We started with an antibody Fv directed at an archaeal inosine-5'-monophosphate dehydrogenase, or possibly just one domain of it.

The starting design was: VH: EVQLVESGAEVKKPGASVKVSCKASGYTLTDDYLHWVRQAPGQRLEWMGWIFFDVGLAKYSQKFQDRVTITRDTSASTAYMELSSLRSEDTAIYYCARFPGGIYDAEEDDDERLESYWGQGTLVTVSS VL: QSALTQPASVSGSPGQSITISCTGTSSDVGGGYDVSWFQQHPGKAPKLMLYDNSKRPSGVSSRFSGSKSGNTASLTISGLQAEDEADYYCSSDASVNYTVFGGGTKLTVL

The target was: MYRVKTGFTVGDAMTLNPITISPDKTLREAGKIMAKEHVGALLVKEQEKIVGILTEQDIVRKAVAVLGNPANRKIKEIMATELVTTTPEEDIFEAIRIMRDYNIRHLPVLHENKFIGLVTLKDILKIEPDLYEILVENIELREAERKPVK

Structure prediction before any mutation:
């Protein structure tokens, strides 16, 4: 019943200049790039294909918290490889829903199987600041419909 | 060395169309956005649209979307901008440009990422 | 739709510092989008002087510097020289993925 349509697409919100890195680079190298470029995630590319994503959260939780000598470990050891992606034609509400459902903040954007950009939660909220409240309200209505009152 | 070379100046009558070409050399456009920007005499730069070269996805300024078409020929490393239903106020210099950024590999030289390239500009004159 | 606001002209004497402002909205400059600055001499294509608010491409003098606060970005040229006389444009990305340019500022070196 509730299908929110904002009138803005992923193609409207995406960054055109995402940063990629090789899976064979170290976490120290990734961290330096994240700090220098002020980004919280890097797309991991191998032979012109996006094979993973590495976030600051991944570095802290999967490397610093649990590995000895984490700075020298390879990106491929901790990167997320089961990618969830979107298309430039998708409505930004559906993109933020996907981010919520998969507990992610970054979606690679593909057109005709070619990587063209990256959309982030921050990008979407700059267009529609109230969109997160709308998403939460939509979830609450669904839960009320499923669960009996009392 | 990288160059964007545009087609020559054009004189058109109102109601006609113009198609400006922009050929890239010394550089591969496959993961790049190429922009079209115009500048009427004594006026500000005005963004018209971009094309992601490899797959040909284009996005247009709302002002121009009904009259502009941006295309490319990947084998010729050339982009095209076509503006239809020309009016006298369309008299301007039309530029193709690569803006700073684009999709880049962190292992590549930061200086290459930082580069901005502009074509030399194509004067289109619309007069009766 | 909206343009970034720049002063129409500024002037200075050789050796002085001058500042050109570029004011946008929360949908562009104020929304955390990066500002670029271009120099344009008569009859020439624009040349990139600053990107990402304050970074210089290689080959651009350290006399050119930039900053951003709130809805306003600034270009500062120190040690003003005769060849700095040109038109200067700011640009910003916007929350909807398009580029917005300023109206341009004519810098005169007296």
């Amino acid at each position: 019943m509730y299908r929110v349509k904002t009138g803005f697409t992923v193609g409207d919100a995406m960054t055109l200049n995402p940063i990629t890195i090789s899976p064979d680079k170290t976490l120290r190298e990734a961290g330096k790039i994240m700090a220098k470029e002020h980004v919280g995630a890097l797309l991991v590319k191998e032979q012109e294909k996006i094979v993973g994503i590495l976030t600051e959260q991944d570095i802290v939780r999967k490397a610093v918290a649990v590995l000895g000598n984490p700075a020298n470990r390879k990106i491929k050891e901790i990167m997320a490889t089961e990618l969830v992606t979107t298309t430039p034609e998708e409505d930004i509400f559906e993109a933020i829903r996907i981010m919520r459902d998969y507990n992610i903040r970054h979606l690679p954007v593909l057109h005709e199987n070619k990587f063209i950009g990256l959309v982030t939660l921050k990008d979407i909220l700059k267009i529609e600041p109230d969109l997160y409240e709308i998403l939460v309200e939509n979830i609450e209505l669904r839960e009320a419909e499923r669960k009996p009152v009392k | 060395e990288v160059q964007l070379v545009e087609s020559g100046a054009e004189v058109k009558k109102p109601g006609a169309s113009v198609k400006v070409s922009c050929k890239a050399s010394g550089y591969t456009l496959t993961d790049d956005y190429l922009h079209w920007v115009r500048q009427a005499p004594g006026q500000r730069l005005e963004w018209m649209g971009w094309i992601f070269f490899d797959v040909g996805l284009a996005k247009y300024s709302q002002k121009f979307q009904d009259r502009v078409t941006i295309t490319r020929d990947t084998s010729a490393s050339t982009a095209y901008m076509e503006l239809s239903s020309l009016r006298s106020e369309d008299t301007a210099i039309y530029y193709c440009a690569r803006f700073p950024g684009g999709i880049y590999d962190a292992e590549e030289d930061d200086d290459e990422r930082l580069e901005s390239y502009w074509g030399q500009g194509t004067l289109v004159t619309v007069s009766s | 739709q909206s343009a970034l606001t720049q002063p129409a002209s500024v002037s200075g004497s050789p050796g002085q510092s001058i500042t050109i402002s570029c004011t946008g909205t929360s949908s562009d400059v104020g929304g955390g989008y990066d500002v670029s600055w271009f120099q344009q001499h008569p009859g020439k294509a624009p040349k990139l002087m600053l990107y990402d608010n304050s970074k210089r491409p290689s080959g651009v003098s350290s006399r050119f510097s930039g900053s951003k606060s709130g809805n306003t970005a600034s270009l500062t040229i120190s040690g003003l020289q005769a060849e700095d006389e040109a038109d200067y444009y700011c640009s910003s990305d916007a929350s909807v993925n398009y580029t917005v340019f300023g109206g341009g500022t004519k810098l005169t070196v007296l």

All structures and outcomes here were computed rather than measured, and real binding may differ. Numbering runs sequentially along each chain, with VH and VL marking the binder's chains.

The heavy chain made most of the contacts. In its third loop, VH Tyr104 and Ala106 paired with the target's backbone around Pro18 and Thr20, while VH Ile103 lay against target Pro18, Phe115 and Ile116. VH Tyr33 rested on target Leu16 and hydrogen-bonded to the backbone of target Ile116. The second loop covered target Pro88, His111 and Lys114, and the light chain reached target Phe8, Lys126 and Ile127. Each round mutated the best design so far, which I'll call the parent.

## Round 1

In this binder, VH p.Asp105Lys + VL p.Tyr33Trp reduced predicted binding. VH Asp105 had only grazed the target, while VL Tyr33 had leaned on target Lys126. The variant could not be placed reliably, so we couldn't tell whether the reversed charge or the larger ring mattered. The parent stayed.

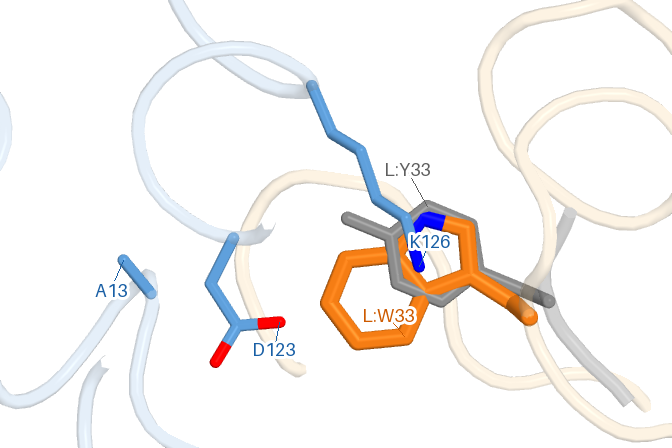
VL p.Tyr33Trp, with the old side chain in gray, the new in orange, and target Ala13, Asp123 and Lys126 in blue. Each close-up shows one of several predicted models, with close polar atoms joined by dashes; the text goes by what most predictions agree on, which may be fewer bonds.

## Round 2

VH p.Leu57Phe was expected to raise affinity for the target. Both side chains sat against target Pro88 and His111, so the partners were unchanged. A flat aromatic face probably fitted those rings better than a branched chain did. This variant became the parent.

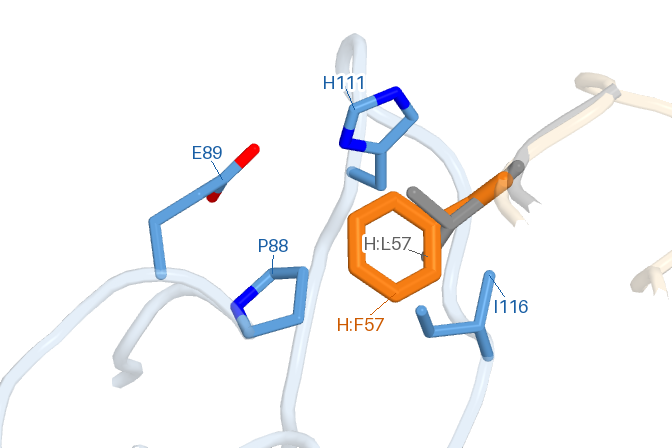
VH p.Leu57Phe beside target Pro88, Glu89, His111 and Ile116.

## Round 3

Variant VH p.Phe52Trp + p.Gly101His behaved in the prediction as a severely compromised binder. VH Phe52 had nestled against target Lys114 and Ile116, and VH Gly101 had brushed target Asn17. Both mutations added bulk, so crowding was plausible, but no dependable complex emerged to show it. We kept the parent.

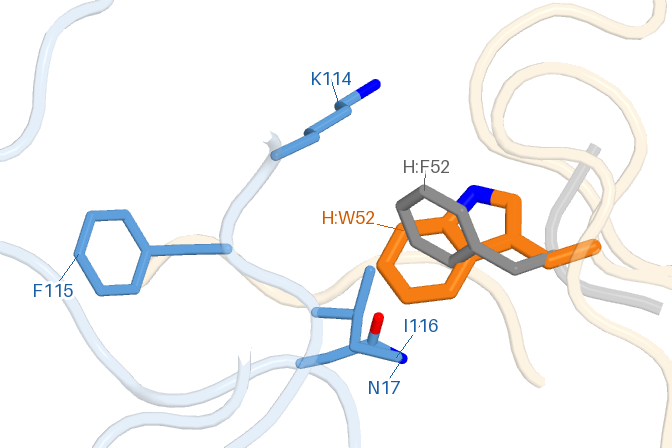
VH p.Phe52Trp near target Asn17, Lys114, Phe115 and Ile116.

## Round 4

With VH p.Trp50Tyr + p.Tyr104Arg + p.Arg113Tyr, the binder was predicted to hold the target more avidly. VH Arg104 kept the backbone pairing and traded tyrosine's contact with target Ile19 for a salt bridge to target Glu37. VH Arg113 had bridged to that glutamate at the start, but had no stable contact in this parent, and neither did its replacement. VH Tyr50 stayed on target Leu16 and let go of Met14.

The new charge pair was an appealing explanation, though no variant isolated it. All three mutations were carried forward.

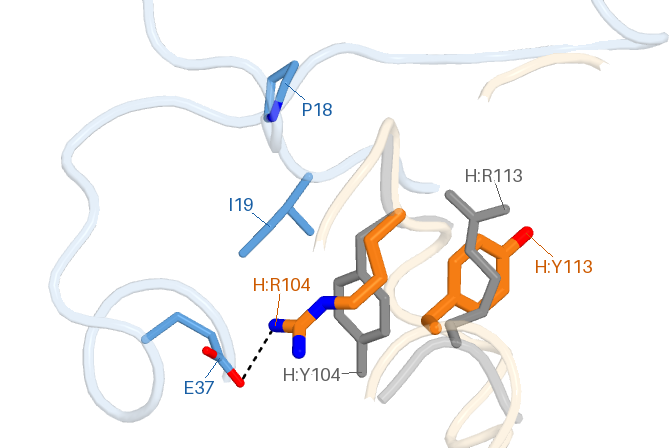
VH p.Tyr104Arg + p.Arg113Tyr with target Pro18, Ile19 and Glu37.

## Round 5

In this binder, VH p.Tyr33Phe + p.Phe99Gln + p.Ile103Trp sharply reduced computed binding. Phenylalanine lacked the hydroxyl with which VH Tyr33 had reached the backbone of target Ile116. VH Phe99 had made no lasting target contact, and tryptophan enlarged the side chain facing target Pro18 and Phe115. Without a trustworthy structure the effects couldn't be separated, and the parent stood.

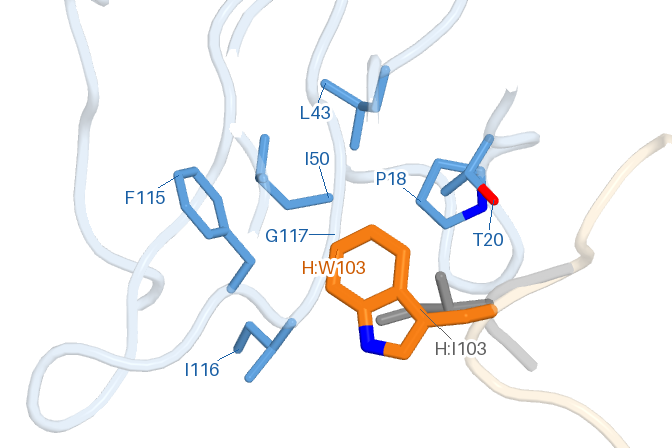
VH p.Ile103Trp among target Pro18, Thr20, Leu43, Ile50, Phe115 and Ile116.

## Round 6

VH p.Gly102Pro was expected to lower affinity greatly, and was dropped. The glycine had skimmed target Leu16, Asn17 and Pro18. Proline pressed on Asn17 and the light chain gained contacts with target Lys126, but VH Ile103 left target Phe115, and VH Lys59 lost its packing against target Gly11 and Asp12. Proline's constrained backbone may have reshaped the loop and shifted the binder.

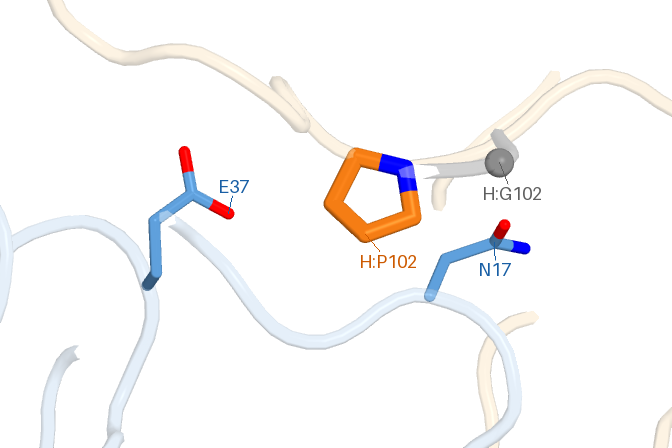
VH p.Gly102Pro near target Asn17 and Glu37, with the old binder laid onto the new pose.

## Round 7

Variant VH p.Tyr33Phe + p.Gly102Pro was modelled as a much poorer binder, with no credible placement, and was set aside. It removed the hydroxyl facing target Ile116 and stiffened the loop beside target Asn17. Since proline alone had been so costly, this told us little about the hydroxyl.

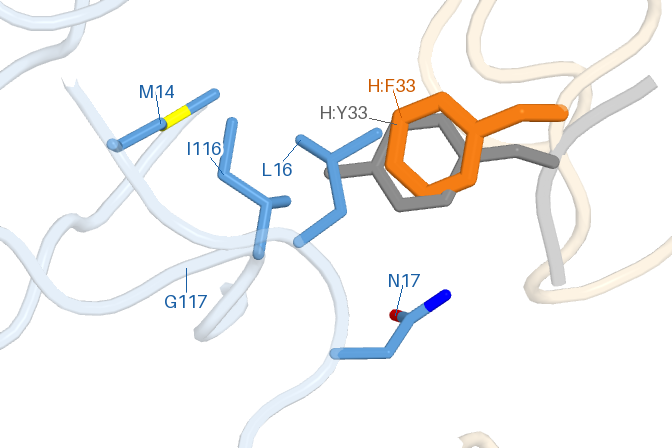
VH p.Tyr33Phe beside target Met14, Leu16, Asn17 and Ile116.

## Round 8

With VH p.Asp31Thr + VH p.Val55Thr + VL p.Lys55Tyr, the binder was predicted to bind less avidly. VH Thr55 kept valine's contacts with target His111 and Lys114 and added a hydrogen bond to the histidine. However, the salt bridges from VH Asp31 to target Lys114 and from VL Lys55 to target Glu37 disappeared, and VH Phe52 slipped off Lys114. Those losses probably outweighed the gain, and the parent remained.

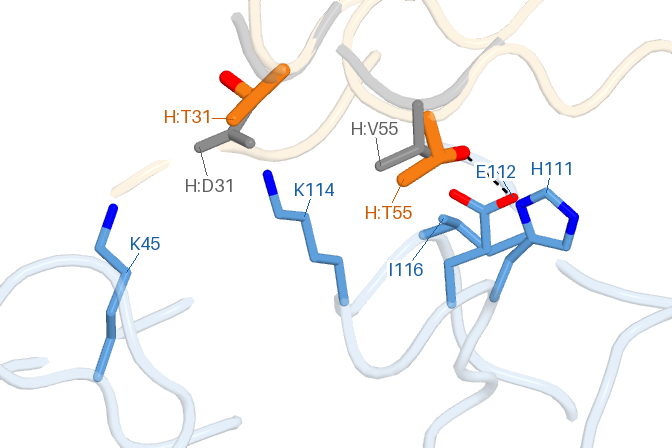
VH p.Asp31Thr + p.Val55Thr with target Lys45, His111, Lys114 and Ile116.

## Round 9

In this binder, VH p.Tyr33Ile + p.Phe57Ser + p.Gly102Phe cut predicted binding steeply. It took aromatic rings away from target Leu16 and from the target patch of Pro88, His111 and Ile116, while adding one where glycine had passed close to the surface. Any of these could have hurt, and the complex was too uncertain to say which. None was kept.

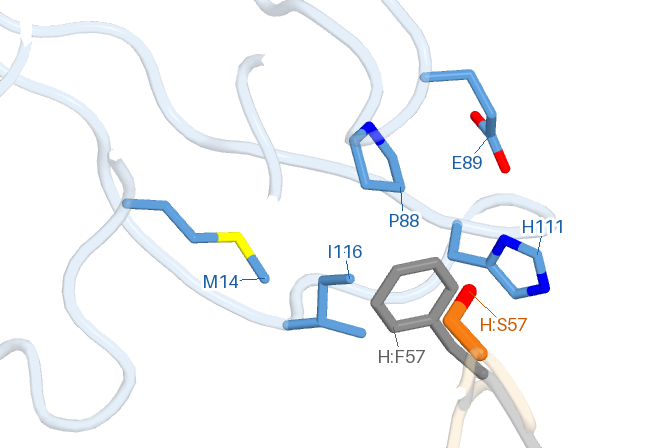
VH p.Phe57Ser near target Pro88, His111 and Ile116, with the variant laid onto the earlier design's pose.

## Round 10

VH p.Asp31Ser + VH p.Phe57Leu + VL p.Tyr98Ser was expected to lower affinity. VH Ser31 lost the salt bridge to target Lys114, VH Leu57 held target Pro88 but no longer His111 or Ile116, and VL Ser98 fell short of target Leu16. New contacts with target Gly11, Asp12 and Asn17 apparently did not compensate. This fitted the earlier preference for VH Phe57, and the parent stayed.

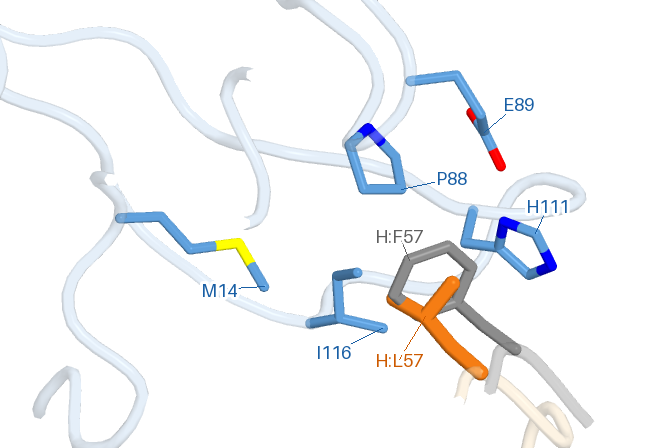
VH p.Phe57Leu beside target Met14, Pro88, His111 and Ile116.

## Round 11

Variant VH p.Phe57Leu + p.Gly102Ser + p.Arg104Ile came out of the computation as a badly weakened binder and went no further. It gave up the ring on target Pro88, the glycine beside target Asn17 and the charge paired with target Glu37. Its position on the target was unresolved, and only the leucine had been compared on its own.

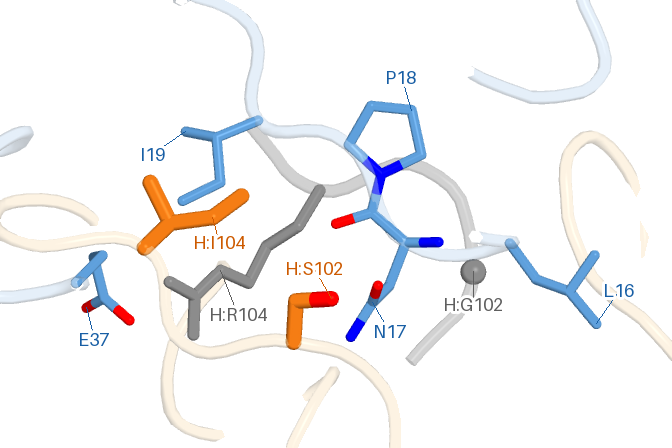
VH p.Gly102Ser + p.Arg104Ile near target Asn17, Pro18 and Glu37, with the variant laid onto the earlier design's pose.

## Round 12

With VH p.Asp31Glu + p.Tyr33Glu + p.Phe52Trp, the binder was predicted to bind far less avidly, so we kept the parent. VH Asp31 and Phe52 had both engaged target Lys114, and VH Tyr33 had covered target Leu16. A carboxylate would probably sit poorly against that leucine, but we had no reliable structure to check.

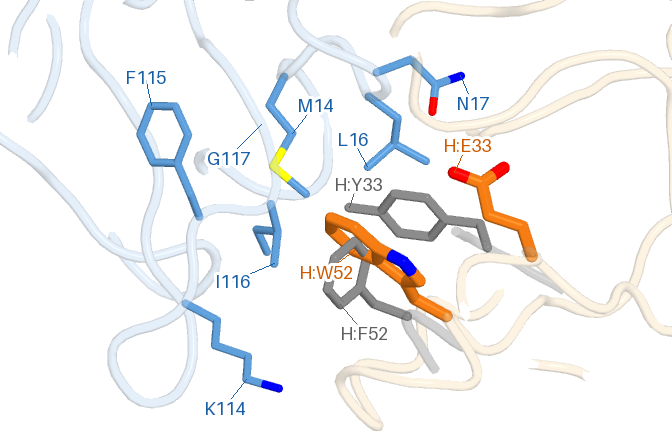
VH p.Tyr33Glu + p.Phe52Trp with target Leu16, Lys114, Phe115 and Ile116.

## Round 13

In this binder, VH p.Gly102Pro + p.Ile103Trp greatly reduced modelled binding. Tryptophan kept isoleucine's partners and also reached target Thr20, Leu43, Ile50 and Gly117. But proline only grazed target Asn17, and VH Arg104 lost its backbone hydrogen bond with target Pro18. Wider packing apparently couldn't offset a disturbed backbone, and the parent stood.

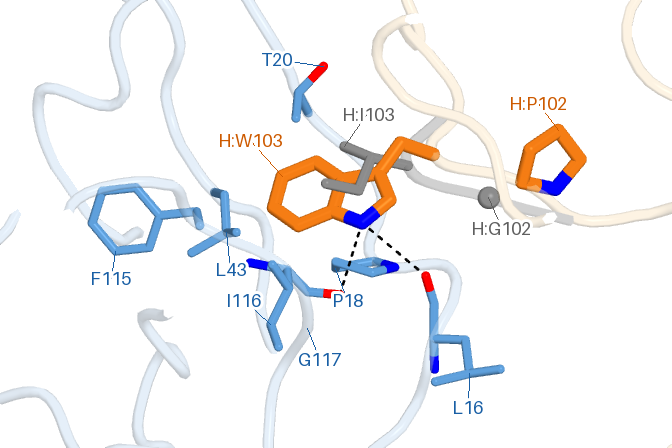
VH p.Gly102Pro + p.Ile103Trp among target Leu16, Pro18, Thr20, Leu43 and Phe115.

## Round 14

VH p.Asp54Gly + p.Ile103Trp was expected to raise affinity. VH Trp103 again reached beyond isoleucine to target Thr20, Leu43 and Ile50, this time with the neighboring glycine and the backbone pairing intact. VH Gly54 gave up aspartate's salt bridge to target Lys114. VH Phe52 also left that lysine, and VH Asp31 switched from it to target Lys45. Meanwhile, VH Tyr33 gained a hydrogen bond to the backbone of target Leu16, and VH Val55 met target Ile116.

Filling the hydrophobic pocket was the likeliest reason, although neither mutation was tried alone. Both entered the parent.

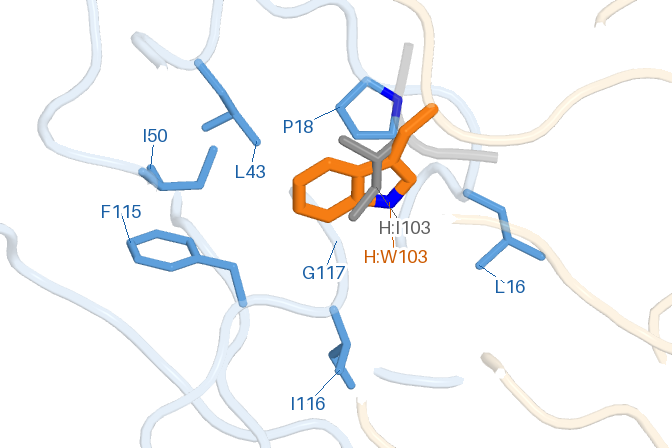
VH p.Ile103Trp among target Pro18, Leu43, Ile50, Phe115 and Ile116.

## Round 15

Variant VH p.Gly102Pro behaved in the model as a heavily compromised binder and was rejected. In this parent, the glycine's backbone hydrogen-bonded to target Asn17, whereas proline made only glancing contacts. The newly gained interactions of VH Asp31, Tyr33 and Val55 also vanished. Proline had hurt even in a parent without that bond, so backbone shape seemed the more general explanation.

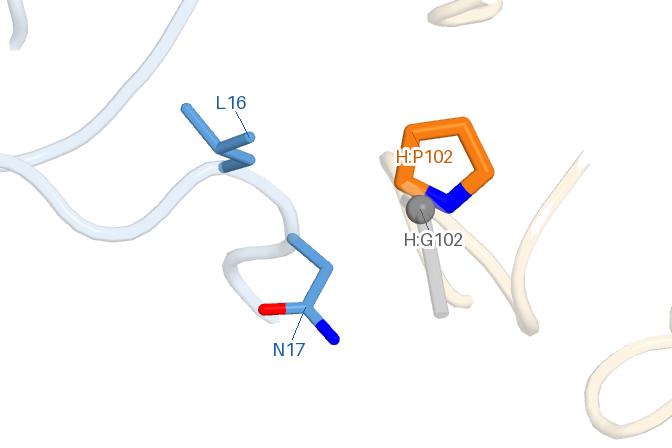
VH p.Gly102Pro beside target Leu16 and Asn17.

## Round 16

With VH p.Leu34Ile + p.Gly102Pro, the binder was predicted to grip the target much less avidly, and no convincing complex formed. VH Leu34 had made no persistent target contact, while VH Gly102 had bonded to target Asn17. Proline alone could have accounted for the result, and the parent remained.

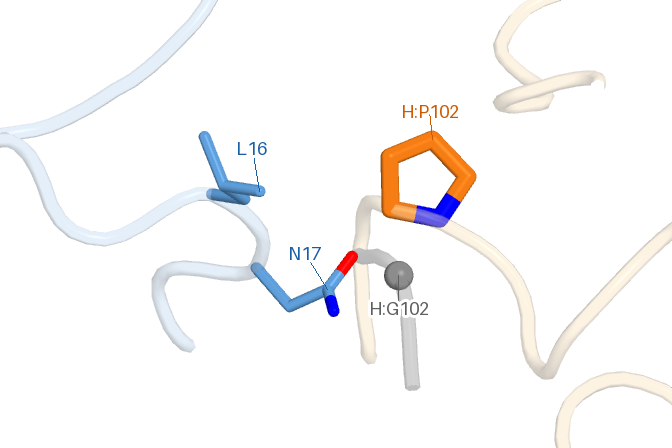
VH p.Gly102Pro with target Leu16 and Asn17.

## What the predictions favored

The best design came from round 14 and carried VH p.Trp50Tyr + p.Asp54Gly + p.Leu57Phe + p.Ile103Trp + p.Tyr104Arg + p.Arg113Tyr, with VL unchanged. It was predicted to be a far better binder than the starting design, though confidence in its interface was only moderate.

Its sequence was: VH: EVQLVESGAEVKKPGASVKVSCKASGYTLTDDYLHWVRQAPGQRLEWMGYIFFGVGFAKYSQKFQDRVTITRDTSASTAYMELSSLRSEDTAIYYCARFPGGWRDAEEDDDEYLESYWGQGTLVTVSS VL: QSALTQPASVSGSPGQSITISCTGTSSDVGGGYDVSWFQQHPGKAPKLMLYDNSKRPSGVSSRFSGSKSGNTASLTISGLQAEDEADYYCSSDASVNYTVFGGGTKLTVL

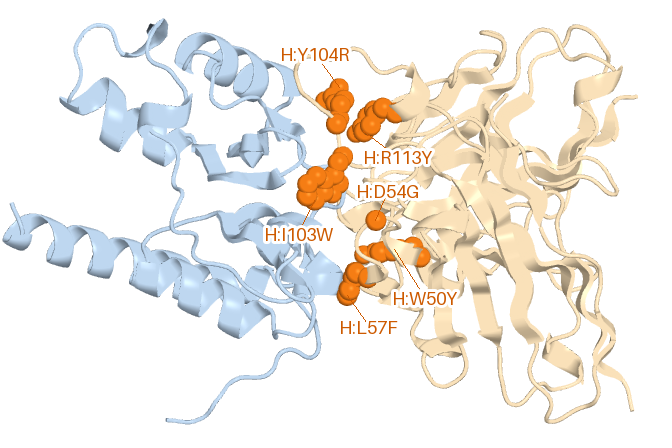
The whole final complex, with the target in pale blue, the binder in pale orange, and side chains that differ from the start as orange spheres.

So what did this target want? The predictions favored a third heavy-chain loop paired with the backbone of target Pro18 and Thr20, with glycine at VH 102, a large aromatic at VH 103 reaching target Leu43 and Ile50, and a positive side chain at VH 104 facing target Glu37. They also favored phenylalanine at VH 57, against target Pro88 and His111. The evidence was cleanest at VH 57 and 102, which were mutated alone.

Around that core, the best design kept VH Tyr33 and VL Tyr98 on target Leu16, VH Phe52 on target Ile116, and an acid at VH 31 near the target's lysines. Variants that changed these all fared worse, though always with other mutations present. The predictions argued against stripping the rings from these contacts and, most consistently, against proline at VH 102.